A methionine lay at the centre of this site, on a target strand whose backbone was open to pairing, and the binder closed around it with both a strand and a helix. The target was an archaeal DUF2073 domain-containing protein, and the binder an 86-residue minibinder. All structures here were modelled, and every effect on binding came from a computed interface score rather than an experiment.

Target sequence: MKIEIISEKVTRRLSSSDKVRMIIERVKGKSILVLEERLRPEEQAELIKETMLEIDFRDFNGIEVVTLNGEKKGGKITVVAPSDIVEVTREGDMISLMYVAGCIK

Starting binder: GNGMIYAGLSEEEMRAELAKVSEKNLRTELRFLREGLRRMREKGYKLQLIVISIDRPRPLGAVDPEEVENVIRLLEEELARREAAQ

Here is the predicted structure of the unmutated complex.
């Protein structure tokens, strides 16, 4: 499991469909994505739809999407994580993520 | 990819990053890390703990109880430093 930060410069060049496909591909590959933007309503709707089509009970069982909104226009962050593996909590301006990394013998 | 992991920072670098964080978010991070540490010890498994906030450009990540304890110490020191400056 790794964290990938994707700048607005990269995502700005993607069509909405290509952005959604990239998000799903990365999260299925066991990445937590941090996007420096807020997804548009149509992008979020497409993401939900395409995620449902990709569900595989052994490998991928959906996503969690959480948005931070700063006090200023430039404080937009979207976090996307695999929902059955990562516990995601938002409190104020902070997102906390927790998942099992291994066992203590 | 472009991911940033907090665990790669020296203690000096961690202090510099914490100095940029709001007092509210420092307290929220402290609460989260304390709960994460408690779960690690009670349940007997390692958790990956990650904190992302608007006022910090780098995610905070911690896995080992000792690493979590070290970050908790640094958070407590920063809060104490701010209280002493009042």
């Amino acid at each position: 499991m790794k964290i990938e930060i994707i700048s607005e410069k990269v995502t700005r060049r993607l069509s909405s469909s290509d952005k959604v496909r990239m998000i799903i591909e990365r999260v299925k590959g066991k990445s937590i994505l941090v996007l420096e933007e807020r997804l548009r309503p149509e992008e979020q709707a497409e993401l939900i739809k395409e995620t449902m089509l990709e569900i595989d009970f052994r490998d991928f069982n959906g996503i969690e999407v959480v948005t931070l909104n700063g006090e200023k226009k430039g404080g937009k962050i979207t976090v996307v994580a695999p929902s059955d593996i990562v516990e995601v909590t938002r409190e104020g301006d902070m997102i906390s993520l927790m998942y099992v990394a291994g066992c203590i013998k | 990819g472009n991911g940033m992991i907090y665990a790669g920072l020296s203690e000096e670098e961690m202090r510099a990053e914490l100095a940029k964080v709001s007092e509210k978010n420092l307290r929220t991070e402290l609460r989260f890390l304390r709960e994460g540490l408690r779960r690690m010890r009670e349940k007997g498994y390692k958790l990956q703990l990650i904190v992302i906030s608007i006022d910090r450009p780098r995610p905070l990540g911690a896995v080992d109880p000792e690493e979590v304890e070290n970050v908790i110490r640094l958070l407590e020191e920063e809060l104490a430093r701010r209280e002493a400056a009042q």

The binder's strand, Tyr45 to Ile52, formed backbone hydrogen bonds along the target strand bearing that methionine, Met98. The binder's second helix lay alongside, placing Phe32 against target Ser96 and Met98, while its Arg31 and Arg39 made salt bridges to target Glu91 and Glu87, respectively.

The first design combined Leu47Ile, in the strand, with Ile54Leu, in the following loop, and predicted affinity rose. Residue 47 kept target Met98 but released Val100. Residue 54 reached target Ile77, giving up Gly70 and a backbone hydrogen bond to Asp93, and binder Ile52 lost target Val79. The new hydrophobic contact may have helped, but neither change was tested alone. Both entered the incumbent, the best design so far and the basis for the next.

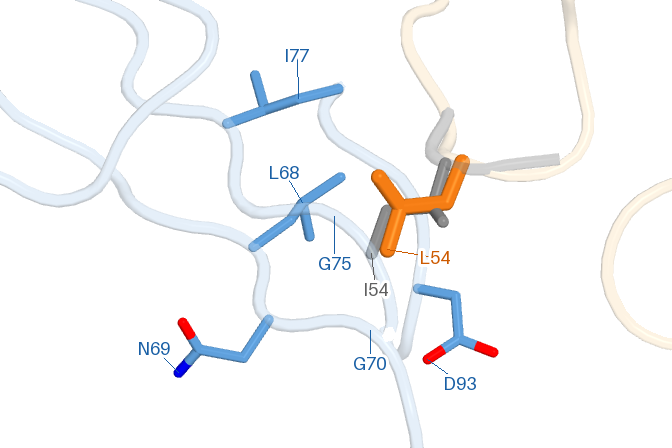
Ile54Leu near target Leu68, Asn69, Ile77 and Asp93, with the old side chain gray, the new one orange and target residues blue. Dashes in these pictures mark polar contacts in a single prediction; the discussion ignores those that don't recur across predictions.

Arg56Tyr, in the same loop, was predicted to improve binding and was kept. Neither side chain had a steady partner on the target. Elsewhere, binder Ile52 regained target Val79, while binder Ser53 and Pro65 parted from target Met94 and Ile104. These shifts offered no clear explanation.

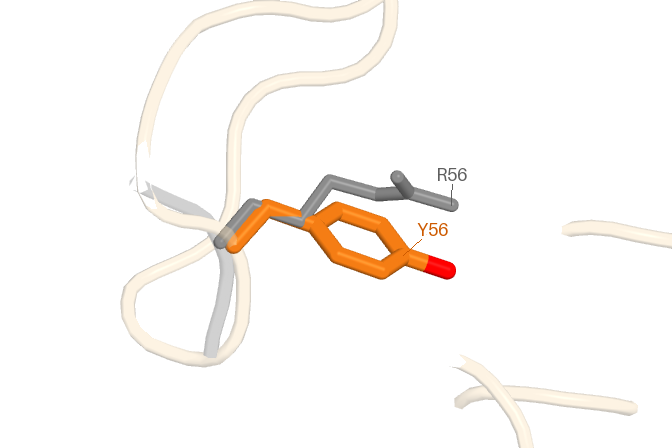
Arg56Tyr, with no target residue near enough to draw.

With Arg39Met, in the second helix, predicted affinity fell sharply. Arginine had paired with target Glu87 and leaned on Met98. Methionine cannot form that salt bridge, but the variant could not be placed reliably on the target, so the cause remained uncertain.

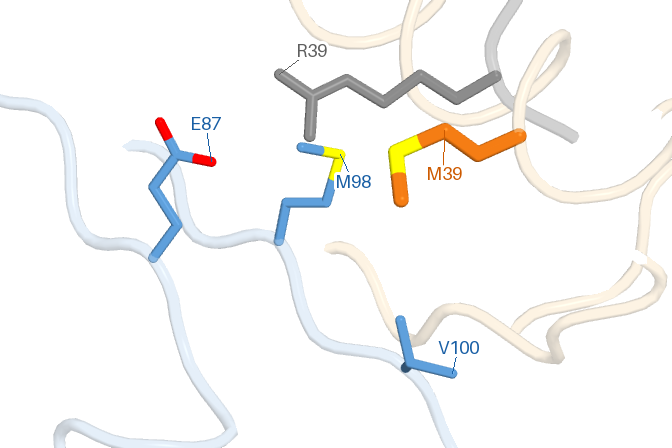
Arg39Met beside target Glu87, Met98 and Val100.

The helix changes Glu29Ile and Arg31Gln were together predicted to destabilize the complex greatly. Residue 29 still met target Met94, but neutral Gln31 only grazed target Glu91, arginine's former partner. Binder Phe32 also traded target Leu97 and Met98 for Glu91. Either the lost charge pair or the disturbed packing could have contributed.

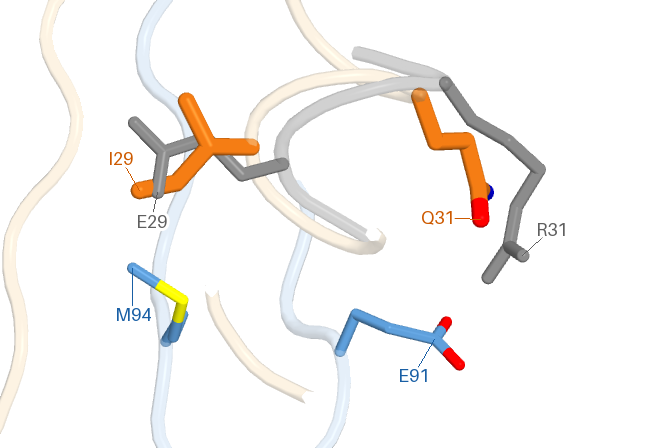
Glu29Ile and Arg31Gln facing target Glu91 and Met94.

Ser53Asn, just beyond the strand, was inferior by the score. Serine had hydrogen-bonded to the backbone of target Asp93. Asparagine instead rested on target Met94, which lost its contact with binder Asn25. The short hydroxyl side chain probably fitted that backbone better than a longer amide.

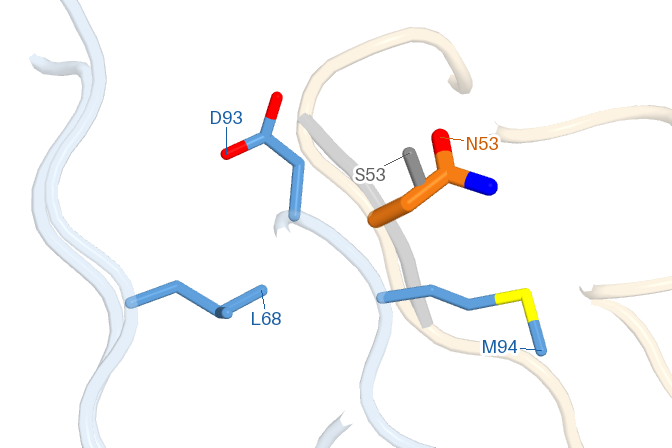
Ser53Asn among target Leu68, Asp93 and Met94.

In the strand, Ile47Lys was predicted to impair binding severely. Isoleucine had sat against target Met98, whereas the lysine design yielded no trustworthy bound model. Since leucine had also packed there, the position probably needed a nonpolar side chain, and a charge would have been costly to bury.

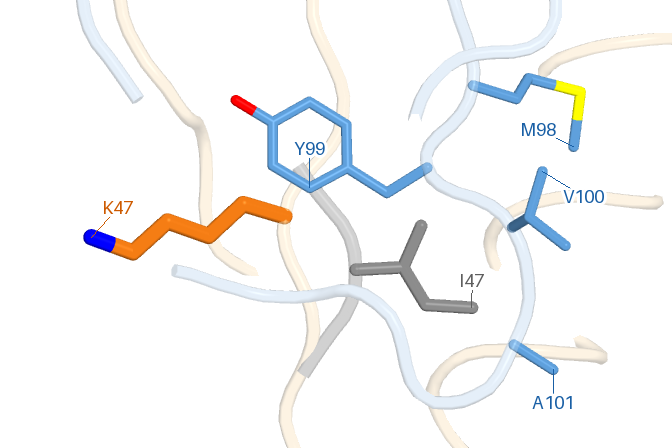
Ile47Lys alongside target Met98 through Ala101.

The loop change Val63Ile left predicted affinity essentially unchanged, and the incumbent stayed. The extra carbon turned a glancing touch on target Ala101 into real packing, apparently too small a gain to matter.

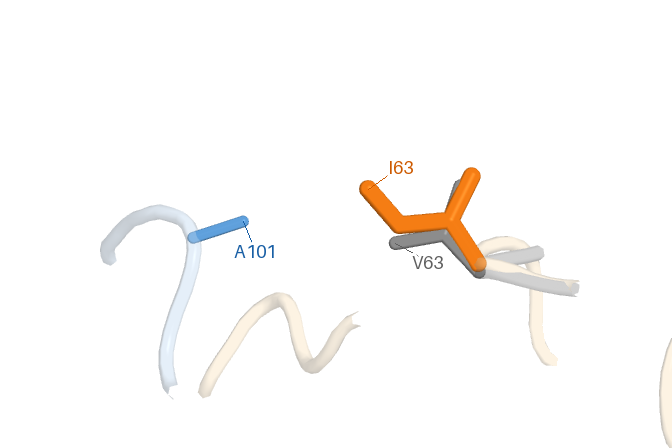
Val63Ile next to target Ala101.

Predicted affinity was lower when Arg31Asp in the helix accompanied Pro59Leu in the loop. Aspartate lost the salt bridge to target Glu91 and, being negative too, may have been repelled. Leucine kept only target Ile3, where proline had also touched Ile5. Binder Ile52 lost target Val79, although binder Pro65 recovered target Ile104. The cost could not be divided between the changes.

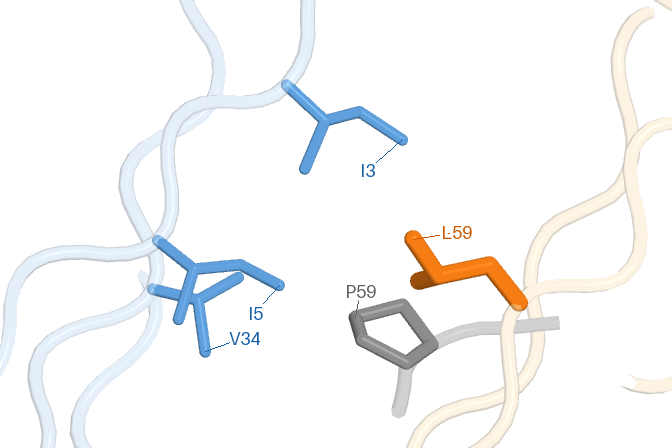
Pro59Leu near target Ile3, Ile5 and Val34.

Ile52Leu, at the end of the strand, proved far inferior by the score. The backbone hydrogen bond to target Ile95 survived, as did contact with Val79, but the side chain exchanged target Ile77 and Leu97 for Val34 and Ile95. These isomers differ only in where they branch, so shape seemed to matter beyond hydrophobicity. Isoleucine's branch near the backbone also generally suits strands.

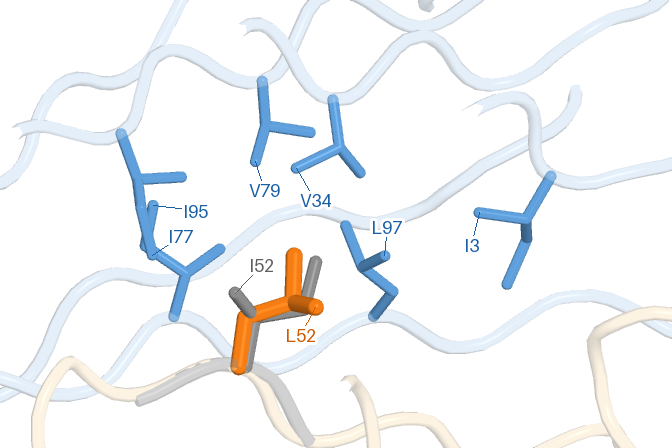
Ile52Leu among target Val34, Ile77, Val79, Ile95 and Leu97.

On the same face of the strand, Ile50Met lowered predicted affinity steeply. Methionine preserved both packing and backbone pairing with target Leu97 and added Ile3, while binder Ser53 gained target Met94. The contacts therefore did not explain the drop. One possible cost was replacing a rigid, strand-favoring residue with a flexible one.

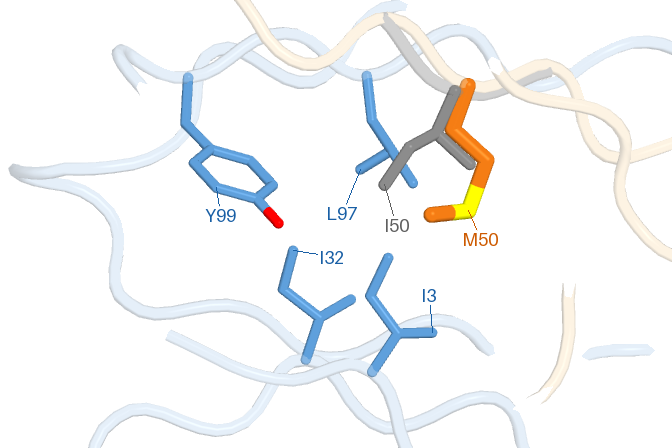
Ile50Met with target Ile3, Ile32, Leu97 and Tyr99.

A design pairing Arg39Lys with the strand change Gln48Val was predicted to destabilize the complex markedly. Lysine retained arginine's contacts, and valine kept target Tyr99 while adding Ala101. The losses lay farther away: binder Phe32 shifted from target Leu97 and Met98 to Glu91 and Met94, and binder Gly44 lost its backbone hydrogen bond to target Ile104. The pair may have altered how the whole binder sat.

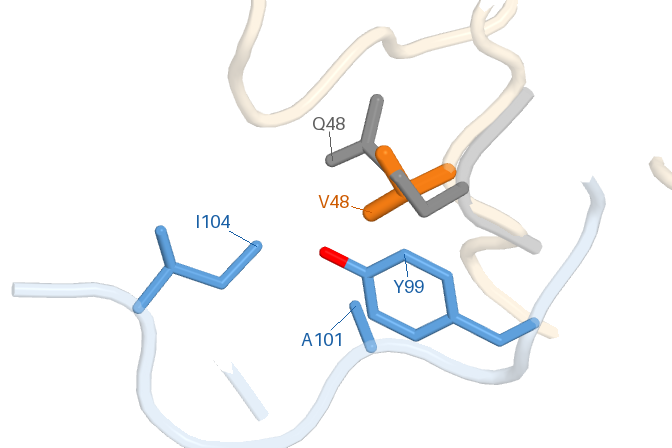
Gln48Val near target Tyr99, Ala101 and Ile104.

Arg39Ala with Val63Asn scored about level with the incumbent and was not adopted. Alanine gave up target Glu87 and Met98, and asparagine lost the faint contact with target Ala101. Unless the changes offset each other, the Glu87 salt bridge was dispensable, making its loss a poor explanation for the Arg39Met result.

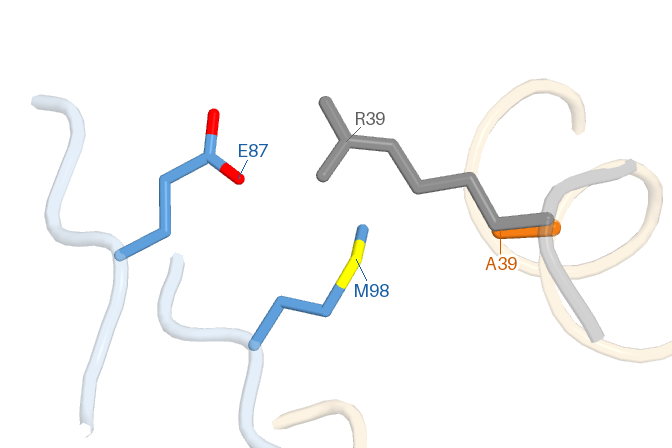
Arg39Ala opposite target Glu87 and Met98.

Leu54Trp made no appreciable difference to predicted affinity, so leucine remained. In the incumbent, leucine touched target Ile77. Tryptophan also covered target Leu68, Asn69, Gly70, Gly75 and Lys76, and hydrogen-bonded to the Asn69 backbone. A wider footprint did not by itself earn a better prediction.

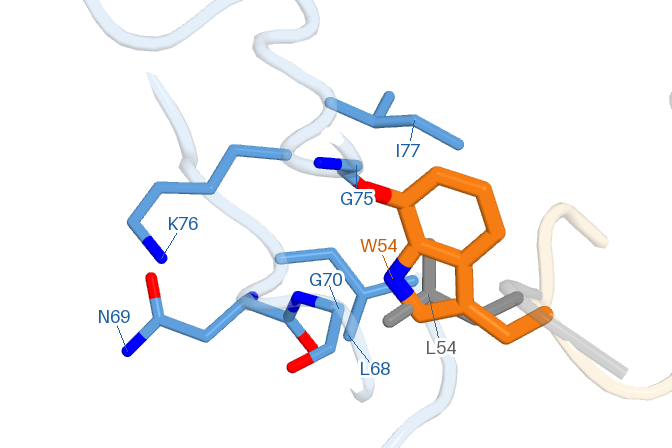
Leu54Trp with target Leu68 to Gly70 and Gly75 to Ile77.

When Arg31His was combined with Gln48Leu, predicted affinity was far lower, and no dependable bound arrangement emerged. Histidine, shorter and mostly neutral, was unlikely to replace arginine at target Glu91. Glutamine had lain against target Tyr99 and paired with its backbone, so either change could have been responsible.

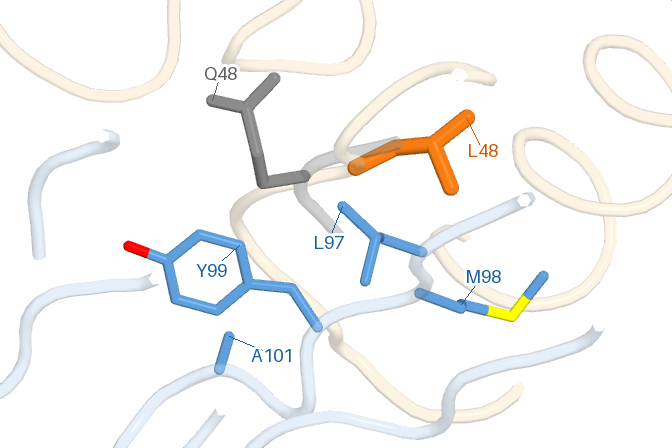
Gln48Leu beside target Leu97, Met98, Tyr99 and Ala101.

Phe32Tyr and Ser53Phe were jointly predicted to impair binding greatly, leaving the binder's placement unresolved. The first added a hydroxyl to a ring that had covered target Ser96, Leu97 and Met98. The second put a bulky ring where serine had bonded to target Asp93. Both were plausible causes.

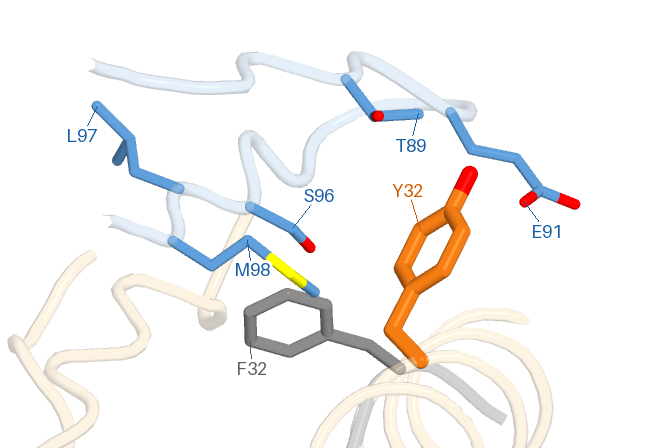
Phe32Tyr overlaid on the earlier design's pose, near target Thr89, Glu91 and Ser96 to Met98.

Phe32Asn, made alone, brought a large fall in predicted affinity, with no credible model of the complex. A small polar amide presumably could not replace the ring's broad nonpolar surface over target Ser96 to Met98. Here the effect could be assigned to position 32 itself.

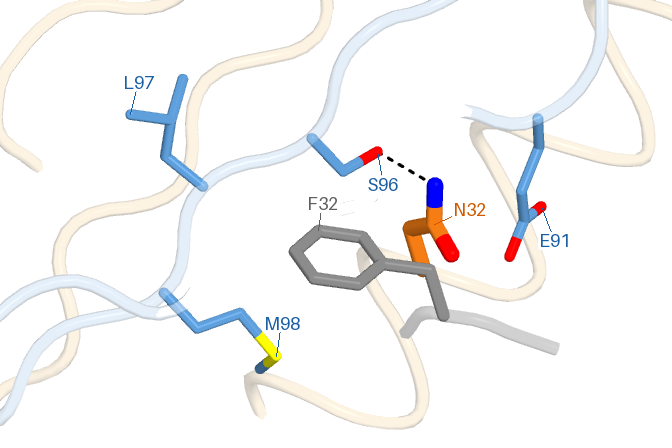
Phe32Asn with target Glu91, Ser96, Leu97 and Met98.

Ile5Val, in a loop near the binder's amino terminus, and Thr28Ile, in the second helix, were predicted to stabilize the complex, and both joined the incumbent. Binder residue 5 had no steady target contact before or after. Residue 28 kept target Glu91 and Met94 as neighbors. Isoleucine may have matched the methionine better than polar threonine had, though no design isolated that change.

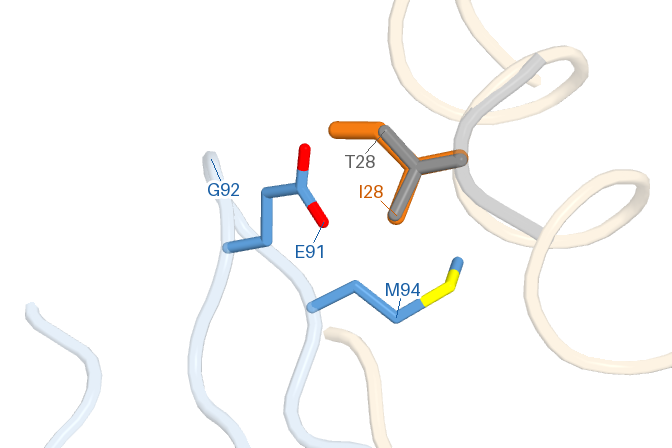
Thr28Ile beside target Glu91, Gly92 and Met94.

Phe32Tyr with Leu54Pro was far inferior to this new incumbent by the score, and its binding position could not be established. Proline restricts the backbone and may have distorted the loop where leucine had met target Gly75 and Ile77. Tyrosine again replaced the phenylalanine on target Ser96 to Met98, which made it suspect, but it was never tested alone.

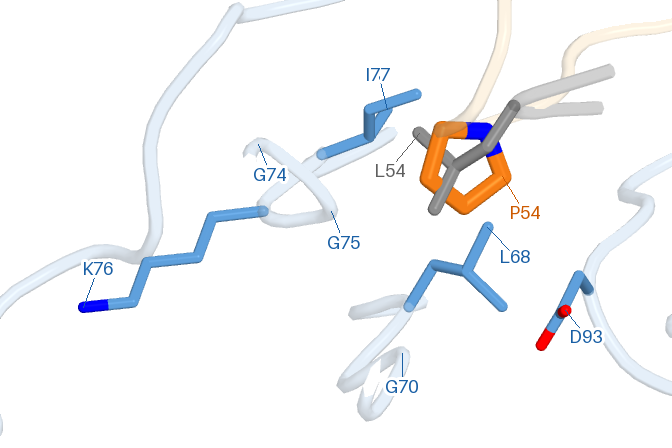
Leu54Pro near target Leu68, Gly75, Ile77 and Asp93.

The best design overall carried Ile5Val, Thr28Ile, Leu47Ile, Ile54Leu and Arg56Tyr. Its predicted affinity was far higher than the starting binder's, and its interface was modelled with confidence.

Final binder: GNGMVYAGLSEEEMRAELAKVSEKNLRIELRFLREGLRRMREKGYKIQLIVISLDYPRPLGAVDPEEVENVIRLLEEELARREAAQ

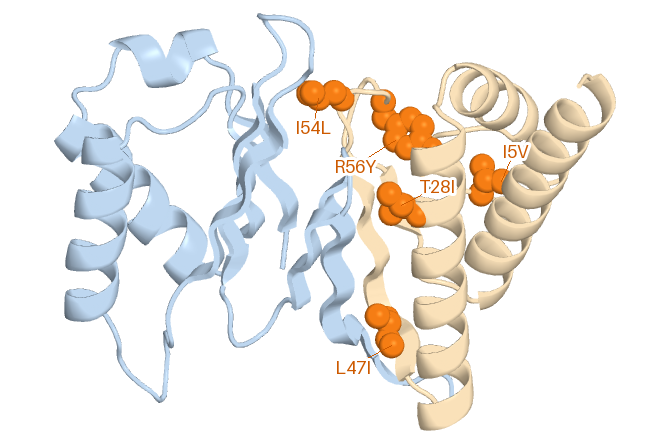
The final complex, with the target pale blue, the binder pale orange and side chains that differ from the start as orange spheres.

Against this target, the predictions favored a binder strand paired along target Ile95 to Gly102, with isoleucine at binder positions 50 and 52 and a nonpolar residue at 47 against target Met98. On the helix they favored phenylalanine at 32 and, judging from combined changes, arginine at 31 for target Glu91 and isoleucine at 28 for target Met94. In the loop they preferred serine at 53 and, for unclear reasons, tyrosine at 56, while accepting leucine or tryptophan at 54. They disfavored lysine at 47, a small polar residue at 32, methionine at 39, and even the conservative changes Ile50Met and Ile52Leu. Extra contact at 54 or 63 brought no predicted benefit.